Student: The target is a histidine kinase, with this sequence: MIEKQFIKEDVPVAKVKIQSAEELMLLAHQALKDGDYDELASLAGSIRNISEDLVRMNNLGKLIEVASKLQKKSGVRLELVTRTERTETIEY

The starting binder is this nanobody, numbered sequentially: QLQLVESGGGLVQAGGSMRLSCAASGTSGAKYAGWHRQAPGKQRELVAKIYKGRIIYDDSVKGRFTISRDNTKNTVYLQMNSLKVEDTAVYYCAAIDNNRPLGLYWGQGTQVTVSS

Tutor: All the structures and outcomes here are computed predictions, with no experimental measurement behind them.

Student: How does the binder fare with Arg100Gly and Leu104His? In CDR3, Arg100 has no steady contact, while Leu104 rests against the target's Ser20, Glu23 and Leu24.

Tutor: It comes out behind the start in the prediction, with no reliable pose. A polar histidine probably fits that helix surface less well than leucine, though the flexible glycine may contribute.

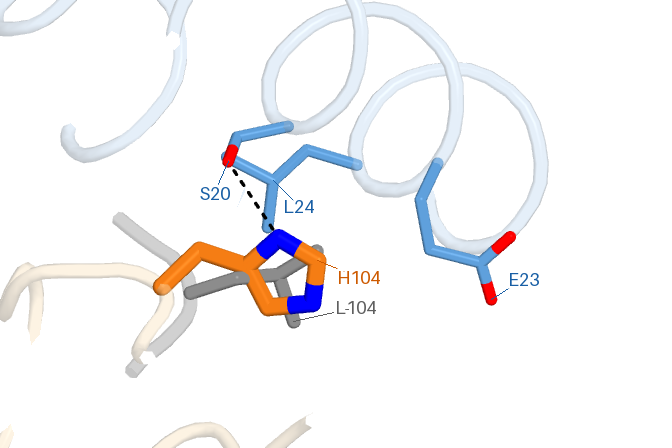
Leu104His beside the target's Ser20, Glu23 and Leu24, with the old side chain gray, the new one orange and target residues blue. Each close-up shows one of several predicted models, with close polar atoms joined by dashes; the text counts only contacts that most of the models share.

Student: What about Tyr51Arg with Arg100Lys? The binder's Tyr51, in CDR2, lies against the target's Leu27 and Glu39 and hydrogen-bonds to that glutamate.

Tutor: That is a large predicted loss, and the model cannot place the binder confidently. Arg100Lys keeps the charge at a position without steady contacts, so suspicion falls on Tyr51Arg. Arginine might pair with glutamate, but it is a poor substitute for a ring against leucine.

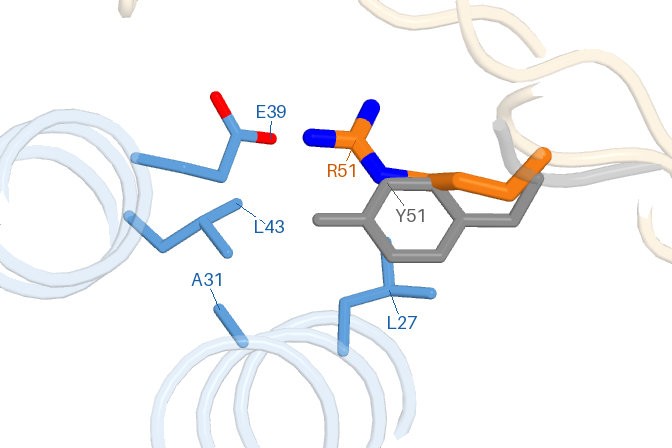
Tyr51Arg, laid onto the earlier design's pose, near the target's Leu27, Ala31, Glu39 and Leu43.

Student: And Tyr32Trp with Arg100Thr? In CDR1, the binder's Tyr32 touches the target's Glu23 and Leu27, with a hydrogen bond to Glu23.

Tutor: The pair is predicted to be deleterious, and its pose is uncertain. Tryptophan is aromatic too, but it is bulkier and lacks the hydroxyl, which may spoil the fit. Its effect cannot be separated from the threonine's.

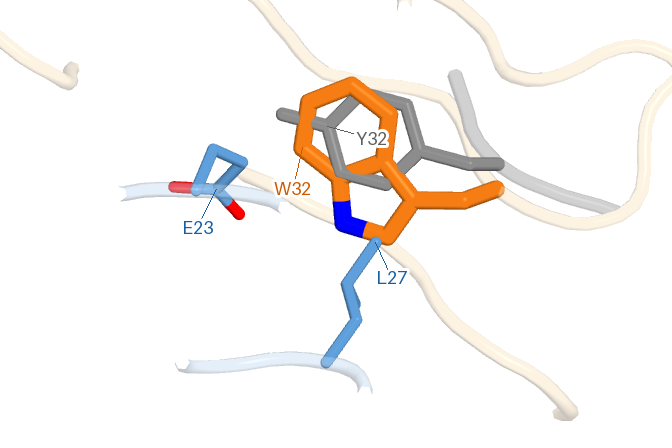
Tyr32Trp with the target's Glu23 and Leu27.

Student: Suppose Tyr51Asp and Leu104Lys put charges where the binder meets the target's Leu27 and Leu24, respectively?

Tutor: By the model, that variant is far less likely to bind, and no dependable pose emerges. Burying charges against leucines is costly, and the target's Glu39 could also repel the aspartate.

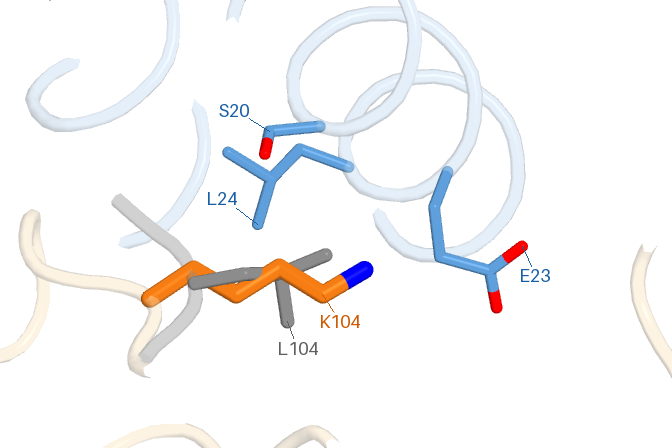
Leu104Lys, overlaid on the earlier design's pose, beside the target's Ser20, Glu23 and Leu24.

Student: The binder's Lys49, in CDR2, forms a salt bridge with the target's Glu23. What does Lys49Asn do?

Tutor: It brings a predicted loss, so the start remains the running best. The new contacts are uncertain, but a short, neutral asparagine cannot supply the salt bridge, which is the likely cost.

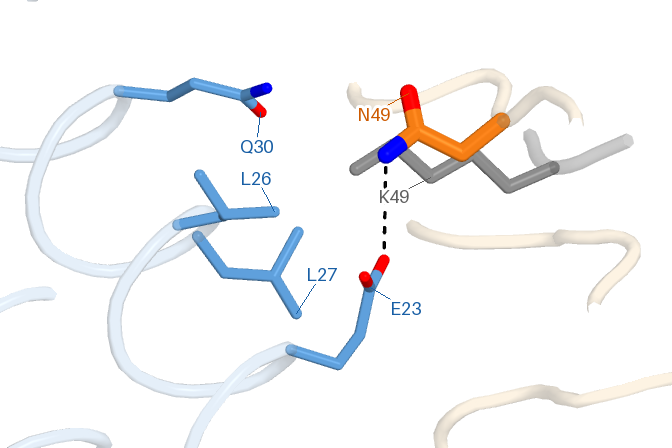
Lys49Asn near the target's Glu23, Leu26, Leu27 and Gln30.

Student: What of Asn98Ala with Gly103Glu, in CDR3? Asn98 has no lasting contact, and Gly103 only grazes the target's Leu24, Ser46 and Ile50.

Tutor: This variant comes out ahead in the prediction and becomes the running best. Ala98 still has no steady partner, and Glu103 just brushes the target's Ser46. Elsewhere, the binder's His36 now meets the target's Glu23, and the binder's Leu102 settles against the target's Ser42 and Leu43, while the binder's Ile96 leaves the target's Leu24. The loop may sit better overall, but neither substitution can be credited alone.

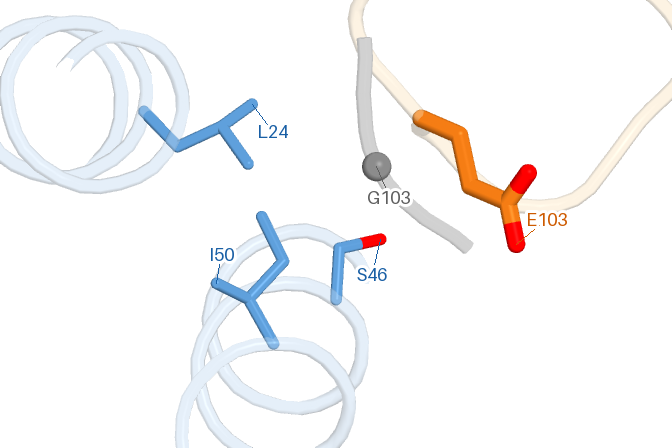
Gly103Glu with the target's Leu24, Ser46 and Ile50.

Student: On that background, how does Leu104Lys do alone, replacing the leucine against the target's Ser20, Glu23 and Leu24?

Tutor: It is predicted to be strongly deleterious, with no trustworthy pose. A nearby glutamate evidently does not make this a site for positive charge; nonpolar packing seems to matter more.

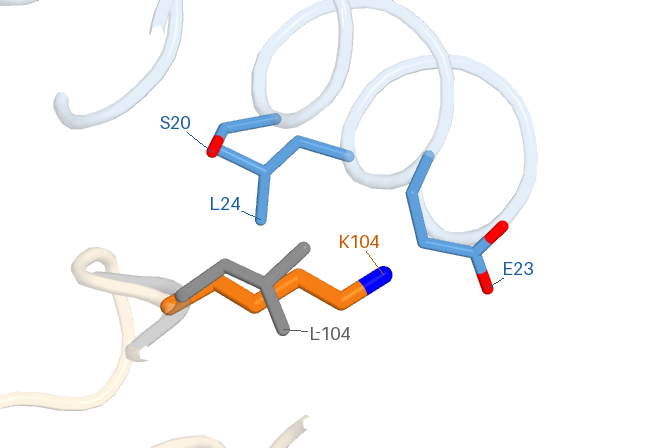
Leu104Lys, placed on the earlier design's pose, with the target's Ser20, Glu23 and Leu24.

Student: What happens with Tyr32Asn and Arg54Thr? Tyr32 lies on the target's Glu23 and Leu27, and Arg54, in CDR2, now touches and hydrogen-bonds to the target's Gln30.

Tutor: The prediction puts this far behind the running best and leaves its placement unresolved. Both replacements can form hydrogen bonds, but they may be too short to reach the old partners, and the ring's packing surface is gone.

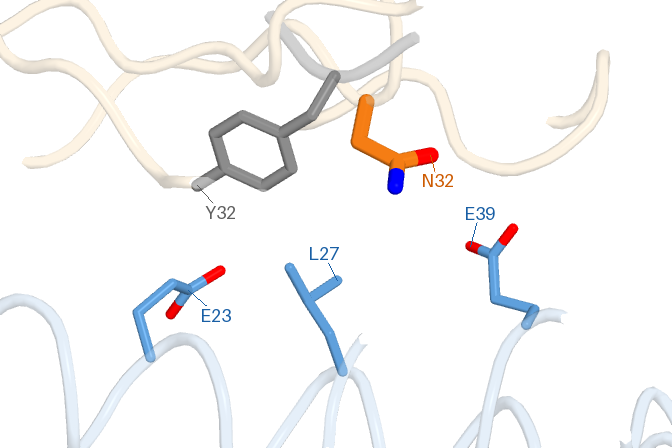
Tyr32Asn beside the target's Glu23, Leu27 and Glu39.

Student: Both of the binder's tyrosines, 32 and 51, touch the target's Leu27, and each bonds to a target glutamate. What about Tyr32Val with Tyr51Val?

Tutor: The predicted loss is large, and there is no reliable pose to inspect. Being hydrophobic appears insufficient, since valine has neither the ring's reach nor its hydroxyl.

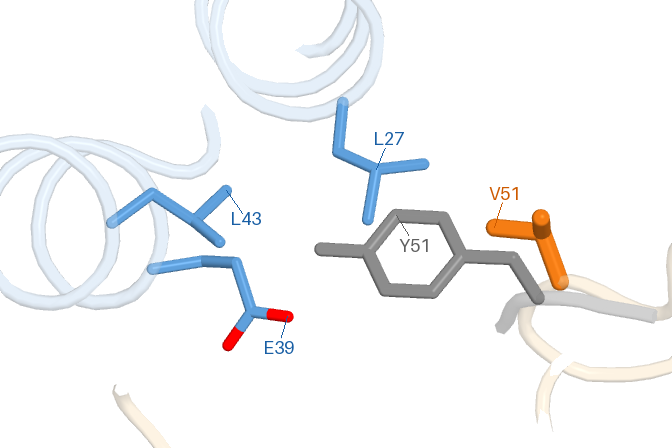
Tyr51Val, laid onto the earlier design's pose, near the target's Leu27, Glu39 and Leu43.

Student: And Tyr51Lys alone, where the ring covers the target's Leu27 and the hydroxyl bonds to its Glu39?

Tutor: The model finds it much less likely to bind and cannot settle on a pose. With arginine, aspartate and valine also appearing in losing variants, this suggests that position 51 needs an aromatic ring.

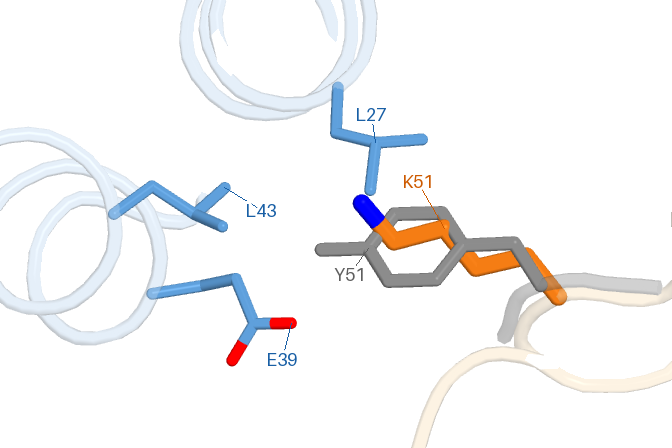
Tyr51Lys, overlaid on the earlier design's pose, with the target's Leu27, Glu39 and Leu43.

Student: In CDR3, Leu102 rests on the target's Ser42 and Leu43, with a backbone hydrogen bond to its Ser46. How does Leu102Val fare?

Tutor: It is predicted to be beneficial and joins the running best. Valine keeps those contacts and adds packing against Ser46, although the binder's Trp106 loses touch with the target's Val16. A shorter, branched side chain may let the loop sit more snugly on the helix.

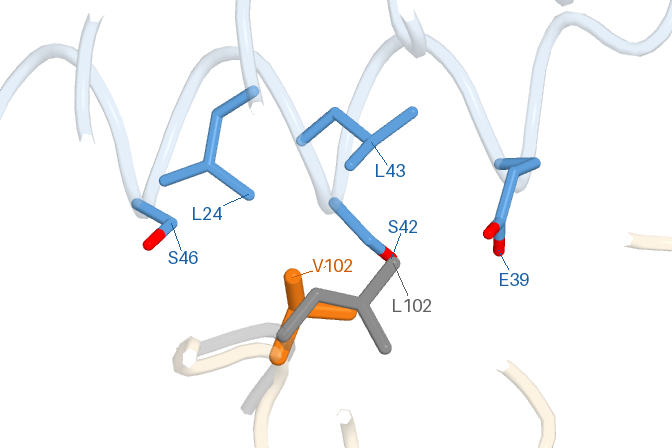
Leu102Val among the target's Leu24, Glu39, Ser42, Leu43 and Ser46.

Student: What about Tyr51Phe with Arg54Lys? Tyr51 still bonds to the target's Glu39, while Arg54 lies along the target's Gln30 and forms a salt bridge with its Asp34.

Tutor: Together they give a predicted loss. Phe51 stays against the target's Leu27 and Glu39 but lacks the hydrogen bond, and Lys54 hardly reaches Gln30 or Asp34. Even conservative substitutions can remove polar contacts, and either could be responsible here.

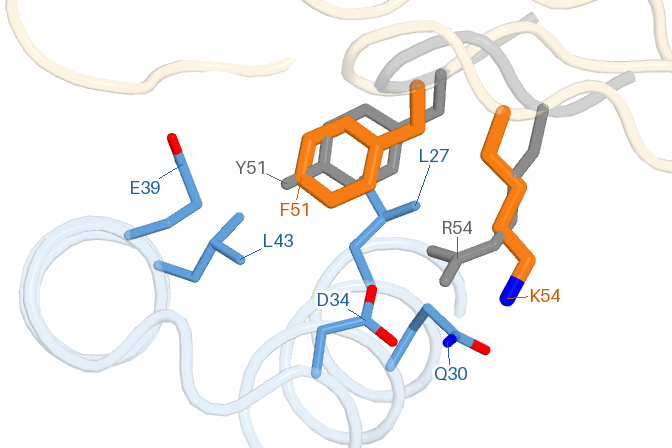
Tyr51Phe and Arg54Lys with the target's Leu27, Gln30, Asp34, Glu39 and Leu43.

Student: The binder's Arg100 still has no steady partner on the target. What does Arg100Pro do?

Tutor: It is predicted to be neutral, so the running best keeps arginine. Proline makes no steady contact either, and the binder's Val102 stops packing against the target's Ser46. The position seems tolerant, hinting that the earlier losses involving it came mainly from the accompanying substitutions.

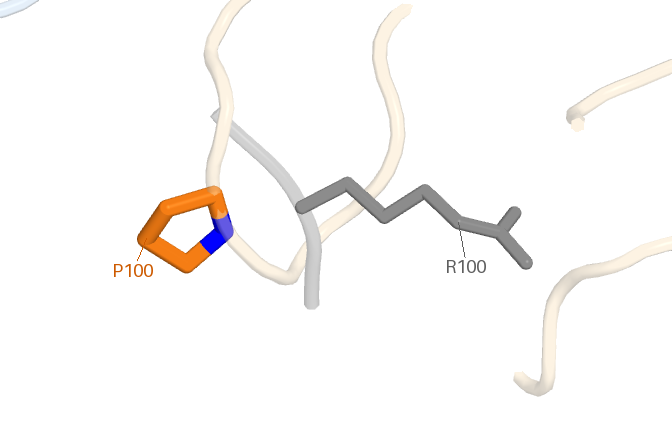
Arg100Pro, with no target residue close enough to be drawn.

Student: And Val102Ala with Glu103Leu? Val102 sits against the target's Ser42, Leu43 and Ser46, whereas Glu103 only skims Ser46.

Tutor: That variant comes out behind in the prediction. Ala102 still touches Ser42 and Leu43 and has backbone hydrogen bonds to both serines, but no longer packs against Ser46. Leu103 makes little contact, and the binder's Trp106 regains the target's Val16. Alanine may fill the space too sparsely, or leucine may be left exposed; the contacts do not settle it.

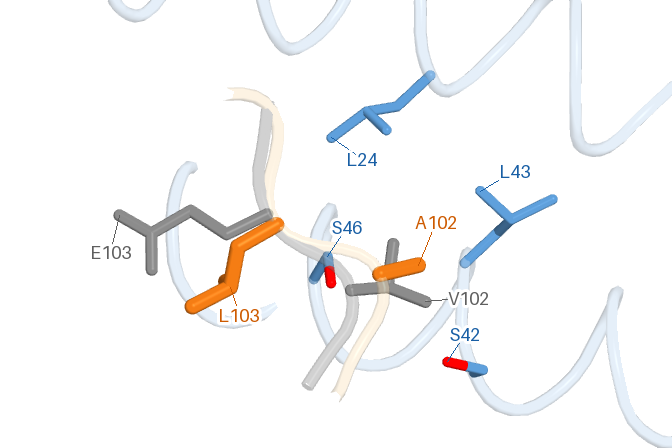
Val102Ala and Glu103Leu near the target's Leu24, Ser42, Leu43 and Ser46.

Student: What if Ala30Leu, in CDR1, accompanies Arg100Pro? Neither old residue touches the target consistently.

Tutor: This is a predicted gain, and both are carried forward. Neither new residue has a steady contact, but the binder's Leu104 picks up packing on the target's Leu24, as seen in the start, while the binder's Val102 loses packing on the target's Ser46. Since proline alone is neutral, Ala30Leu or the combination probably matters, though the contacts do not explain how.

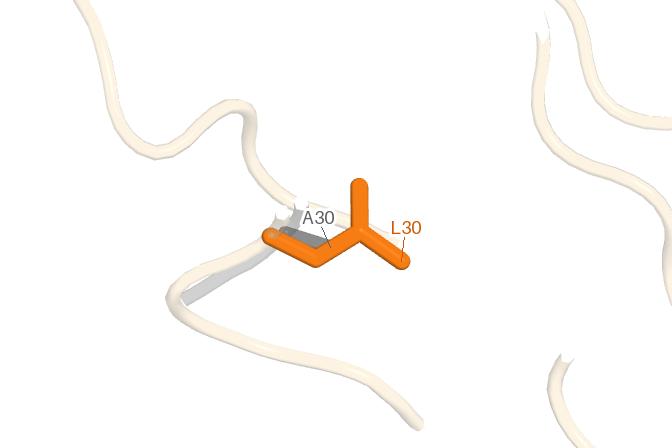
Ala30Leu, with no target residue near enough to be shown.

Student: How about Leu104Gly, at the leucine lying on the target's Ser20, Glu23 and Leu24?

Tutor: It falls far behind in the prediction, without a dependable pose. Removing the side chain probably leaves a gap and loosens the loop. Like histidine and lysine, glycine cannot offer leucine's nonpolar bulk.

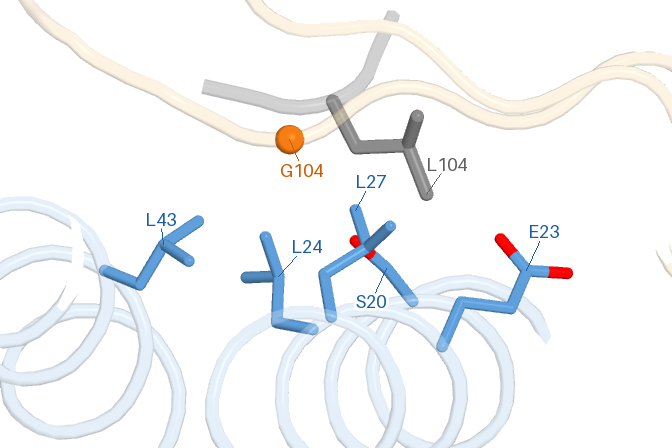
Leu104Gly with the target's Ser20, Glu23, Leu24, Leu27 and Leu43.

Student: Which design is best overall?

Tutor: The one carrying Ala30Leu, Asn98Ala, Arg100Pro, Leu102Val and Gly103Glu. By the model, it is far more likely to bind than the start, with moderate confidence in its interface. Its sequence is: QLQLVESGGGLVQAGGSMRLSCAASGTSGLKYAGWHRQAPGKQRELVAKIYKGRIIYDDSVKGRFTISRDNTKNTVYLQMNSLKVEDTAVYYCAAIDANPPVELYWGQGTQVTVSS

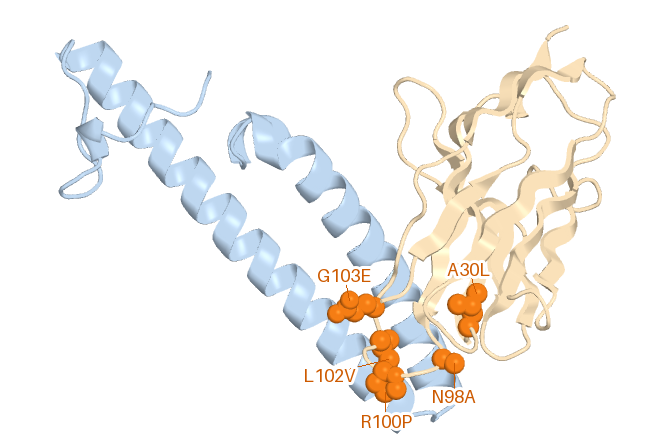
The whole final complex, with the target pale blue, the binder pale orange and side chains that differ from the start as orange spheres.

Student: So what does this target want from a binder?

Tutor: The predictions favor tyrosines at binder positions 32 and 51, with their rings on the target's Leu27 and hydrogen bonds to its Glu23 and Glu39. They favor long, positive side chains at 49 and 54, lysine for the target's Glu23 and probably arginine for its Asp34, although the evidence at 32 and 54 comes only from paired substitutions.

In CDR3, they favor leucine at 104 against the target's Ser20, Glu23 and Leu24, and a compact valine at 102 against its Ser42 and Leu43. Binder positions with little direct contact, such as 30, 98, 100 and 103, leave room for tuning. The predictions argue against charging or emptying position 104, shortening Lys49, or trading either tyrosine for a small side chain, and against any charge at 51, even with a target glutamate close by.